Researcher: A tryptophan in a loop stands out at this site on the aldehyde-activating protein from Alphaproteobacteria.

The target sequence is: MTGKCLCGEASVTIDAKPEFINDCNCSLCRKAGGAWGYFPSASVQTSGKTFSISRPDKNPPSVEIHSCETCATTTHWVLTKSFKDQNPSVDQMGVNMRLFDPDELEGVEVRFPNGKDWVGEGPFGYRRTALTISGSTPW

The starting minibinder, 67 residues long, is: QPLLEGLTLKQYALIALTVVQGESPEEVAKKAKKAAKDAKNYTPSEAREYLGMALMNPDAPDDDEDQ

In silico complex, binder last:
């Protein structure tokens, strides 16, 4: 299944629906406009030109966030080289599930963690009950 | 199963907790004991969720160990 940016020049292709979608309300996720499906990097193909940023508020940053070079739609994030060098067994990337038509996401659970109030360690809470995407419970 | 094939549940939770903290080697060792204990209580789905939250949350109070 393939999700495209607004202008159609950047795309992300995945082999299957994600186990769940993470719709976090932390400032990064809100401002990037991203809600993430998590995948091993080998299962995701990206196409088209994107620019990336590493977060200036982390040193060293753990992720690079990609957006379409033309229309700025957020497409995905990947682990940084420095993070992978220090954590060679870790393999997780995020795909912005907003790139996909909602009809393609039927049956997927969406979780709403309260990242805004999370202190960065220990358990985090949820700001609302998870939903399963359907015609009667749209995301 | 590729997402967890290279790591146990404990290793995912440990990495999420220590990477966000950006600690010295001594602090990582202390937190690794705690994280390993906490990781016993995670399902694979919860560990993937926790790792994603830890990697992406800008509001976490952690500083990197380089300081």
């Amino acid at each position: 299944m393939t999700g495209k940016c607004l202008c159609g020049e950047a795309s992300v292709t995945i082999d299957a629906k994600p186990e769940f979608i993470n719709d976090c309300n932390c400032s990064l996720c809100r401002k990037a406009g991203g809600a993430w499906g998590y995948f091993p990097s080998a299962s995701v193909q990206t196409s088209g030109k994107t620019f990336s940023i590493s977060r200036p508020d982390k040193n060293p940053p753990s992720v690079e966030i990609h957006s379409c070079e033309t229309c700025a739609t957020t497409t995905h994030w990947v682990l940084t080289k420095s993070f992978k060098d220090q954590n060679p067994s870790v393999d997780q990337m995020g795909v912005n599930m907003r790139l996909f038509d909602p009809d393609e996401l039927e049956g997927v659970e969406v979780r709403f963690p309260n990242g805004k109030d999370w202190v960065g360690e220990g358990p985090f809470g949820y700001r609302r009950t998870a939903l399963t995407i359907s015609g009667s419970t749209p995301w | 199963q590729p997402l967890l094939e290279g790591l146990t549940l404990k290793q995912y939770a440990l990495i999420a907790l220590t990477v966000v903290q950006g600690e010295s080697p001594e602090e990582v060792a202390k937190k690794a004991k705690k994280a390993a204990k906490d990781a016993k209580n995670y399902t694979p789905s919860e560990a993937r969720e926790y790792l994603g939250m830890a990697l992406m949350n800008p509001d976490a109070p952690d500083d990197d160990e380089d300081q």

How do they meet?

Modeller: Mainly through binder helix 4. Its Y50 and M53 lie against that tryptophan, target W118, and against target F124. Binder L55 and M56 cover a hydrophobic patch around target W77, while binder S45, R48 and E49 form a polar network with target E19 and R111. However believable they seem, all these structures and binding effects are computed, not measured.

Researcher: What happens if the binder takes E to P at position 49, L to A at position 51 and D to A at position 64?

Modeller: This mutant is predicted to bind worse, and cannot be placed reliably. Proline probably strains helix 4 and cannot keep the salt bridge to target R111, while alanine shortens the side chain touching target Q92. Their effects cannot be separated.

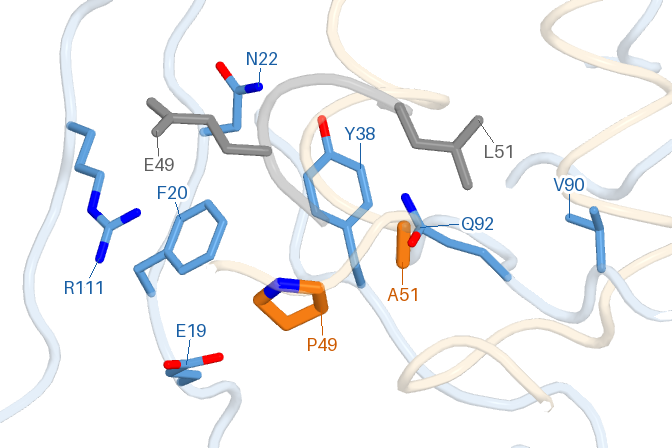
E to P at position 49 and L to A at position 51, overlaid on the earlier pose near target R111 and Q92, with old side chains gray, new ones orange and target residues blue. Dashes in these pictures mark polar contacts in a single prediction; a bond that most other predictions lack is treated as absent in the text.

Researcher: And G to Y at position 52, N to S at position 57 and D to Y at position 64?

Modeller: The predicted effect is neutral. In a shifted pose, binder Y52 reaches target Y38 and Q92, binder S57 hydrogen bonds to target K58 instead of G115, and binder Y64 meets target S27. Binder R48 and L51 lose their contacts with target Q92, perhaps cancelling the gains.

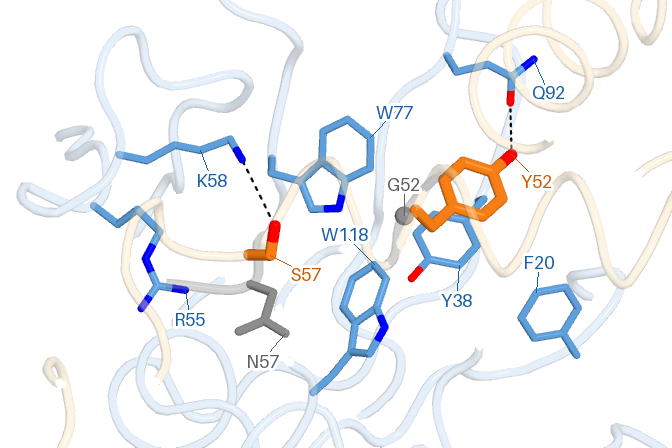
G to Y at position 52 and N to S at position 57, with target Y38, K58 and Q92.

Researcher: What about Y to Q at position 12, L to H at position 17 and G to I at position 52?

Modeller: Together they are predicted to be damaging, and no trustworthy pose emerges. None of the original residues makes firm target contact, so the contacts leave this unexplained.

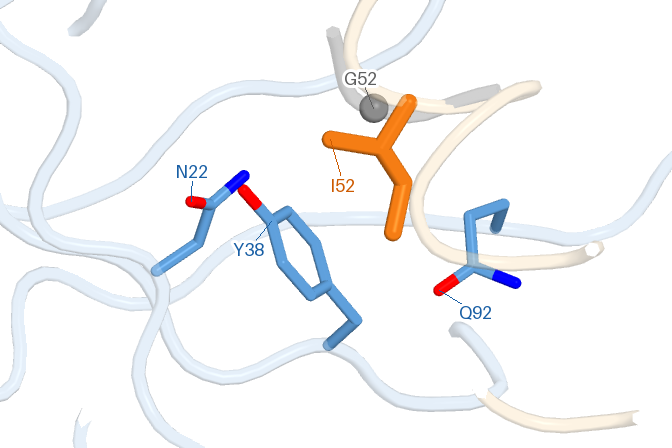
G to I at position 52, with target N22, Y38 and Q92.

Researcher: How about L to F at position 51 with N to S at position 57?

Modeller: The pair is predicted to be tolerated, without gain. Phenylalanine extends beyond target Q92 to F83 and V90, and serine again bonds to target K58. The binder shifts, though, and its P58 leaves target C26, S27 and L28.

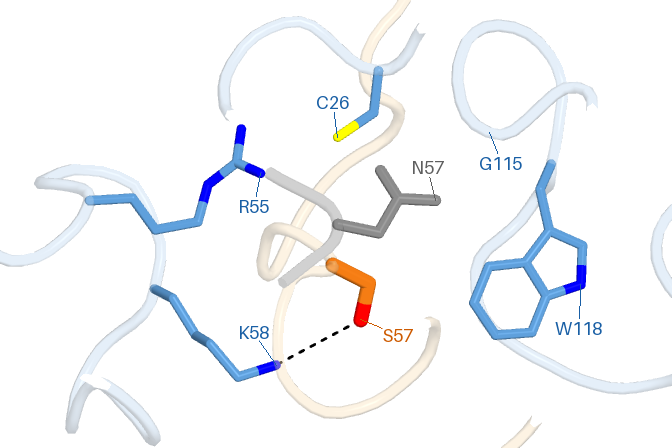
N to S at position 57, with target K58, G115 and W118.

Researcher: P to V at position 58 with D to N at position 64?

Modeller: Predicted binding is about the same. Valine, also small and nonpolar, keeps target S27, L28 and R55 while exchanging C26 for D57. Position 64 has no lasting contact either way.

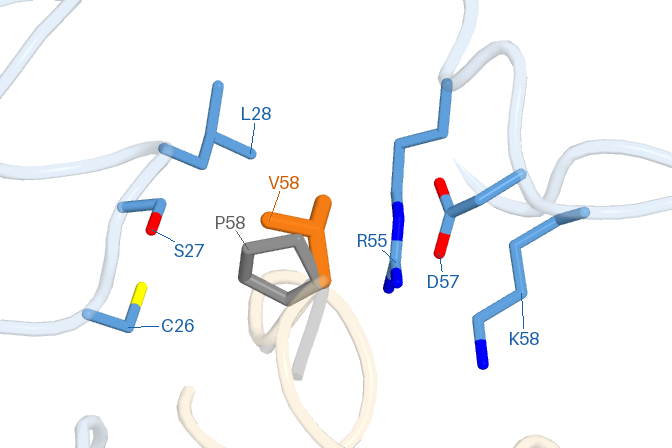
P to V at position 58, with target S27, L28 and R55.

Researcher: What follows from G to Y at position 6, V to A at position 20 and S to W at position 45?

Modeller: The predicted effect is negative, with the pose uncertain. Of the three original residues, only binder S45 has steady partners, target E19 and R111. Tryptophan may be too bulky to replace those hydrogen bonds, although the other substitutions could contribute.

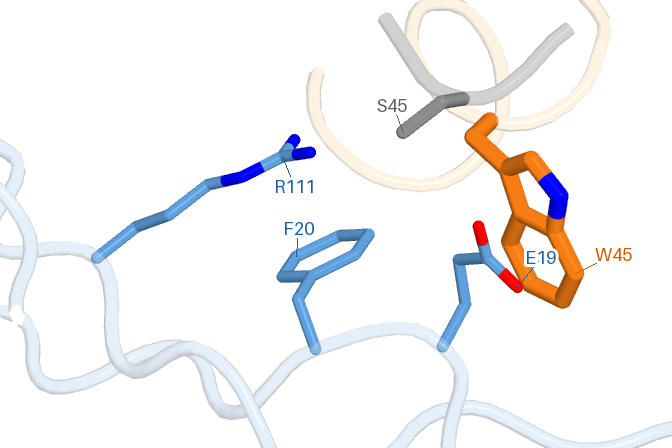
S to W at position 45, with target E19, F20 and R111.

Researcher: And L to V at position 3 with V to Y at position 19?

Modeller: Little changes in predicted binding. Binder V19 only grazes target N87, and neither new residue finds a steady partner. The pose moves, taking binder P58 off target S27 and L28.

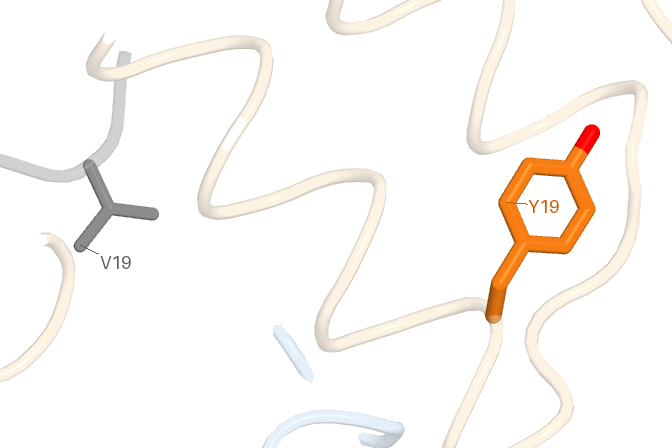
V to Y at position 19, with the old binder overlaid on the new pose.

Researcher: P to D at position 2 with D to M at position 59?

Modeller: This mutant is predicted to bind about as well. Position 2 stays off the target, and methionine gives up a hydrogen bond to target S27 to brush V119 and G120. As the binder shifts, its backbone gains bonds to target K58, but its N57 loses target G115.

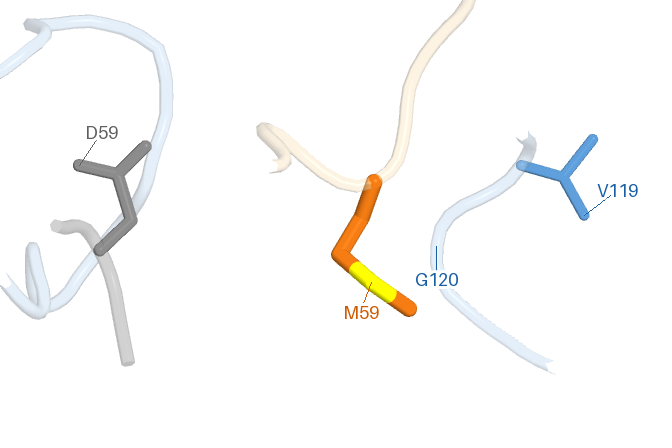
D to M at position 59 near target V119 and G120, with the old binder overlaid on the new pose.

Researcher: What about L to A at position 4, E to K at position 27 and E to Q at position 49?

Modeller: These are predicted to stabilize the complex, and the mutant replaces the start as the best design so far. Binder Q49 still lies against target F20 and F124 and bonds to Y126. It trades the salt bridge with target R111 for a hydrogen bond and adds another to N22, plausibly because an amide both donates and accepts. Binder A4 only skims target G122 and binder K27 has no steady partner, but either could share the credit.

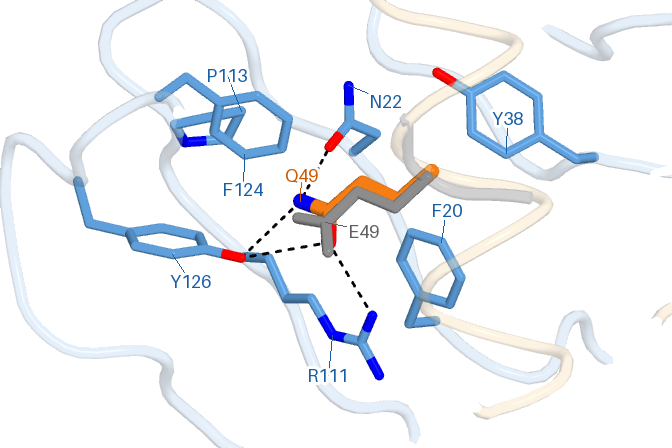
E to Q at position 49, with target N22, R111 and Y126.

Researcher: On that design, what do R to L at position 48, L to F at position 51 and N to H at position 57 do?

Modeller: Their predicted effect is neutral. Leucine forfeits the salt bridge to target E19, while phenylalanine adds target F83 and V90, and histidine lies along target W118, V119 and G120. In the shifted pose, extra packing may offset the lost charge pair.

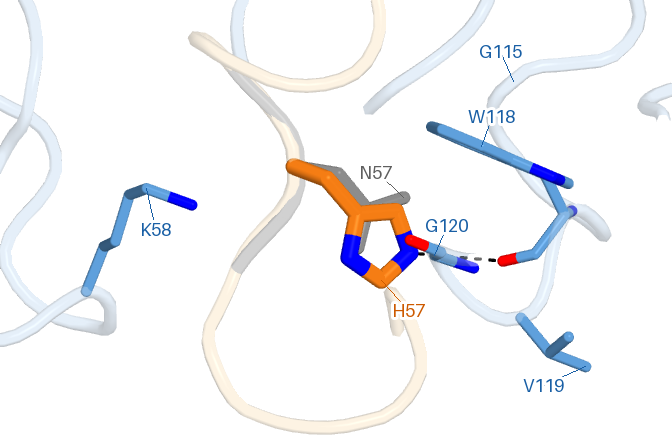
N to H at position 57, with target K58, W118, V119 and G120.

Researcher: L to R at position 9 with S to A at position 45?

Modeller: That mutant is predicted to bind worse. Arginine loses the leucine's hydrophobic contact with target F83. Alanine still touches target F20 but lacks the hydroxyl that bonds to R111. Either loss could be responsible.

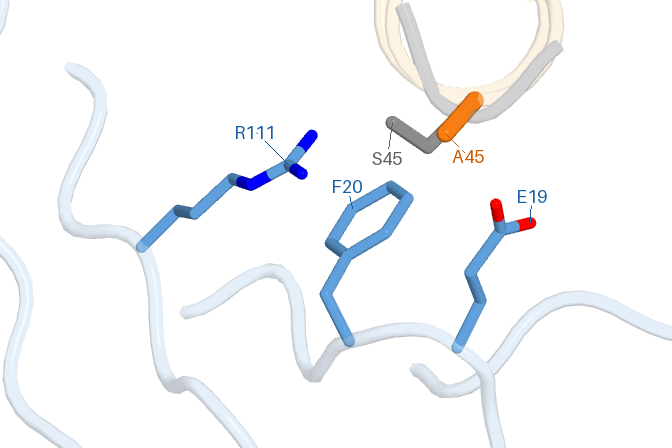
S to A at position 45, with target E19, F20 and R111.

Researcher: And A to V at position 60 with D to E at position 64?

Modeller: Both together are predicted to be tolerated, with no advantage. Position 60 leaves target G120 and just grazes D57, while position 64 remains free. Binder L17 and Q21 lose target S89 as the pose moves, at no evident cost.

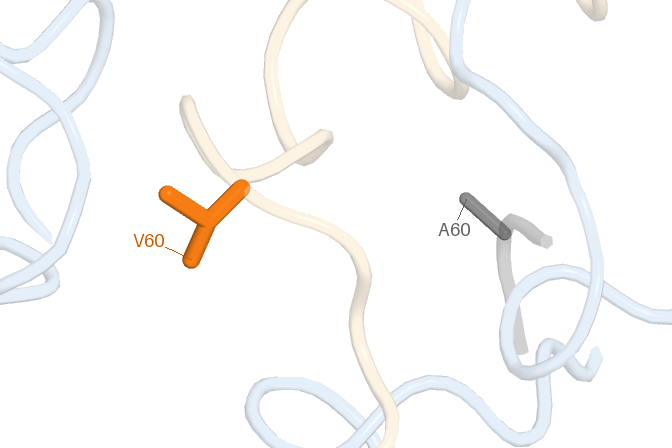
A to V at position 60, with the old binder overlaid on the new pose.

Researcher: How about L to K at position 7 with M to Y at position 53?

Modeller: They are predicted to destabilize the complex, leaving no dependable pose. Binder L7 hardly reaches target E121, whereas binder M53 nestles among target C24, P113, W118 and F124. A rigid, hydroxyl-bearing ring may not fit where flexible methionine does.

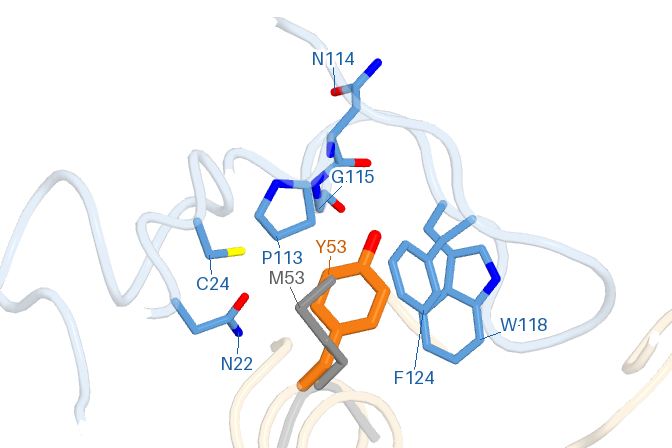
M to Y at position 53, with target C24, P113, W118 and F124.

Researcher: E to L at position 46, L to V at position 51 and L to I at position 55?

Modeller: The predicted effect is negative, and the binder's placement is unresolved. Binder E46 has little contact to lose, but L51 touches target Q92, and binder L55 fits against target V63, W77, L79 and F83. Valine and isoleucine branch close to the backbone, which may spoil both the fit and the helix.

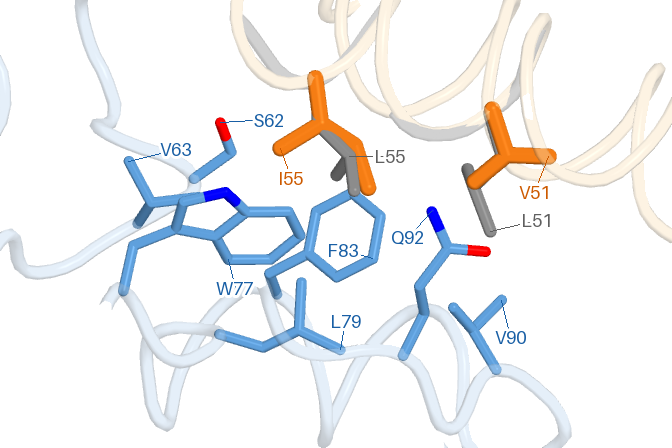
L to V at position 51 and L to I at position 55, with target W77, F83 and Q92.

Researcher: What about G to K at position 6 with A to Y at position 16?

Modeller: This mutant is predicted to bind far better and becomes the best design so far. Where alanine has no steady contact, binder Y16 reaches from helix 1 to target V90, D91 and Q92, hydrogen bonding to the D91 backbone. Binder K6 merely brushes target V119 and G120, so tyrosine seems the likelier cause. Binder S45 and Y50 also gain bonds to target E19 and F124, respectively.

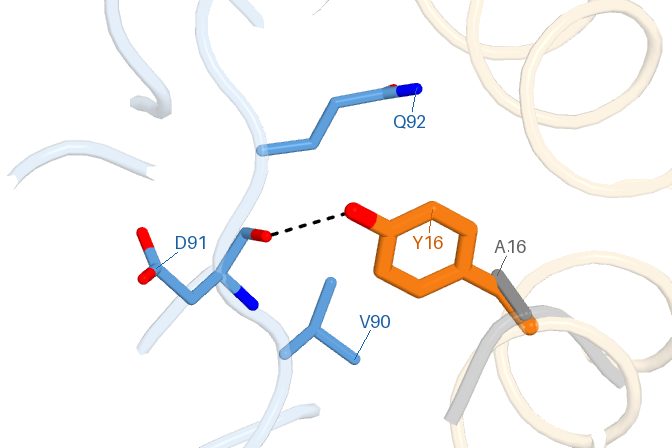
A to Y at position 16, with target V90, D91 and Q92.

Researcher: And from there, K to G at position 6 with A to S at position 32?

Modeller: The pair is predicted to be advantageous and is carried forward. The restored glycine grazes target E121 and G122, and serine has no steady partner, so the contacts do not explain the gain. Lysine appears dispensable, which supports binder Y16 as the source of the previous improvement.

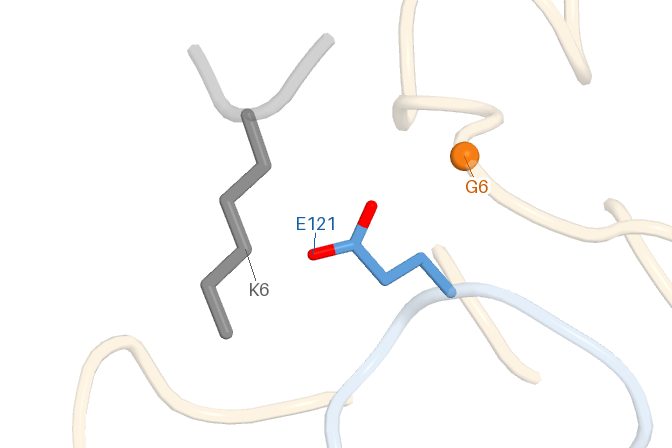
K to G at position 6 near target E121, with the old binder overlaid on the new pose.

Researcher: Q to K at position 21, L to I at position 55 and M to I at position 56?

Modeller: These are predicted to be severely damaging. Lysine loses the hydrogen bonds to the backbone of target S89 and D91. Position 55 loses target F83 and S62, and position 56 loses target W36, V63, I65 and R55. Isoleucine is hydrophobic too, so shape and reach probably matter here, though the blame cannot be divided.

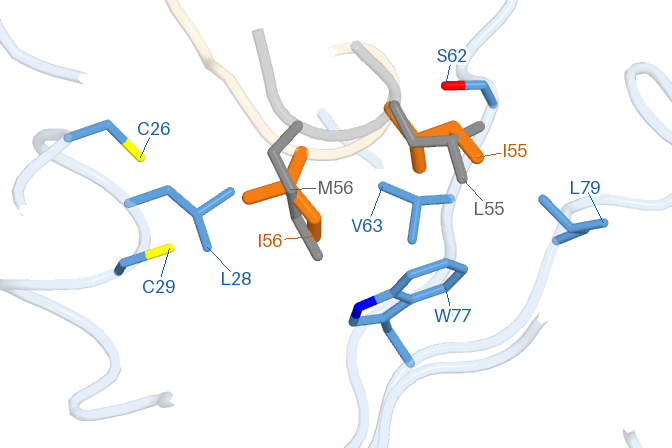
L to I at position 55 and M to I at position 56, with target L28, V63, W77 and L79.

Researcher: How about D to N at position 59, A to V at position 60 and D to E at position 64?

Modeller: No real change in binding is predicted. Positions 59 and 60 move from around target D57 toward W118, V119 and G120. In the best design so far, binder D64 forms salt bridges with target R30 and K31, which glutamate loses. This loop seems able to exchange one set of contacts for another.

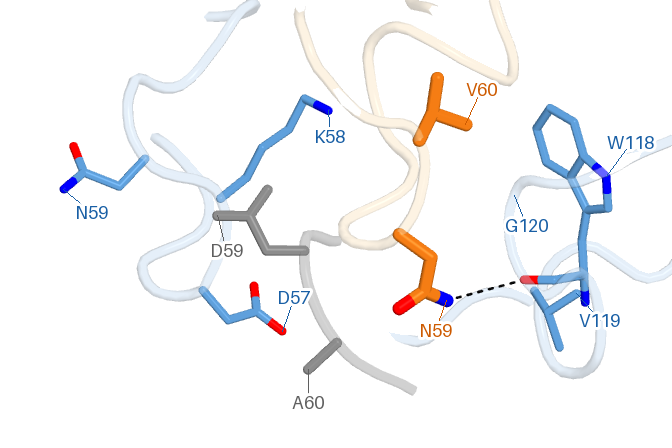
D to N at position 59 and A to V at position 60, with target D57, W118, V119 and G120.

Researcher: And L to W at position 17, R to F at position 48 and L to T at position 51?

Modeller: The predicted effect is strongly negative. Tryptophan keeps target S89 but loses V90, phenylalanine cannot form the salt bridge to target E19, and threonine scarcely reaches target Q92. An earlier mutant loses that bridge at no net cost, so reduced packing around target V90 and Q92 may be the difference.

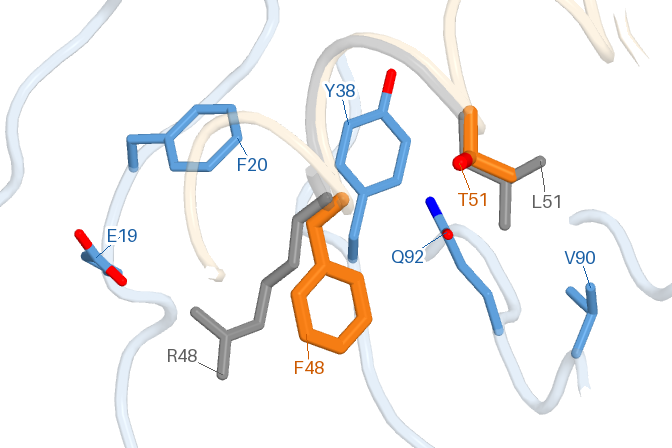
R to F at position 48 and L to T at position 51, with target E19, Y38, V90 and Q92.

Researcher: Which design comes out best overall?

Modeller: The one carrying L to A at position 4, A to Y at position 16, E to K at position 27, A to S at position 32 and E to Q at position 49. It is predicted to bind far better than the start, with a confidently modelled interface.

Its sequence is: QPLAEGLTLKQYALIYLTVVQGESPEKVAKKSKKAAKDAKNYTPSEARQYLGMALMNPDAPDDDEDQ

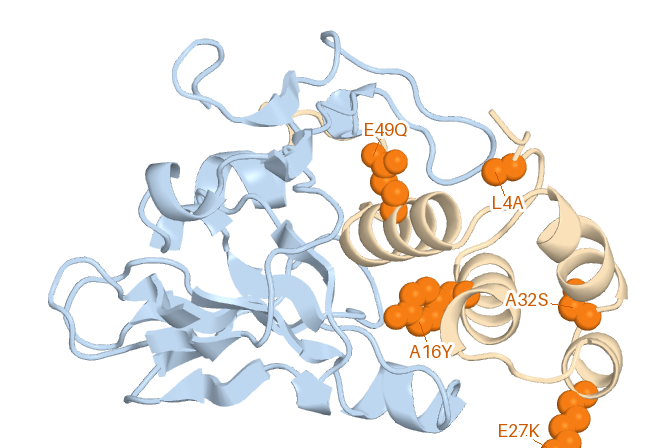
The whole final complex, with the target pale blue, the binder pale orange and side chains that differ from the start as orange spheres.

Researcher: So what does this target want from a binder?

Modeller: The predictions favor a hydrophobic face on helix 4, with binder Y50 and M53 against target W118 and F124, and binder L55 and M56 around target W77. Beside it they favor polar side chains, binder S45, R48 and Q49, facing target E19, N22 and R111. Position 51 appears to suit leucine or phenylalanine.

On helix 1, they favor tyrosine at position 16, leucine at 17 and glutamine at 21, which cover the target loop from S89 to Q92 and supply hydrogen bonds to its backbone. Binder L9 adds a nonpolar contact with target F83. Substitutions in the binder loop from 57 to 60 are tolerated but bring no predicted gain.

What to avoid is less certain, because the substitutions come in groups. The predictions disfavor mutants with proline at 49, alanine or tryptophan at 45, smaller side chains at 51, tyrosine at 53, or isoleucine at 55 and 56.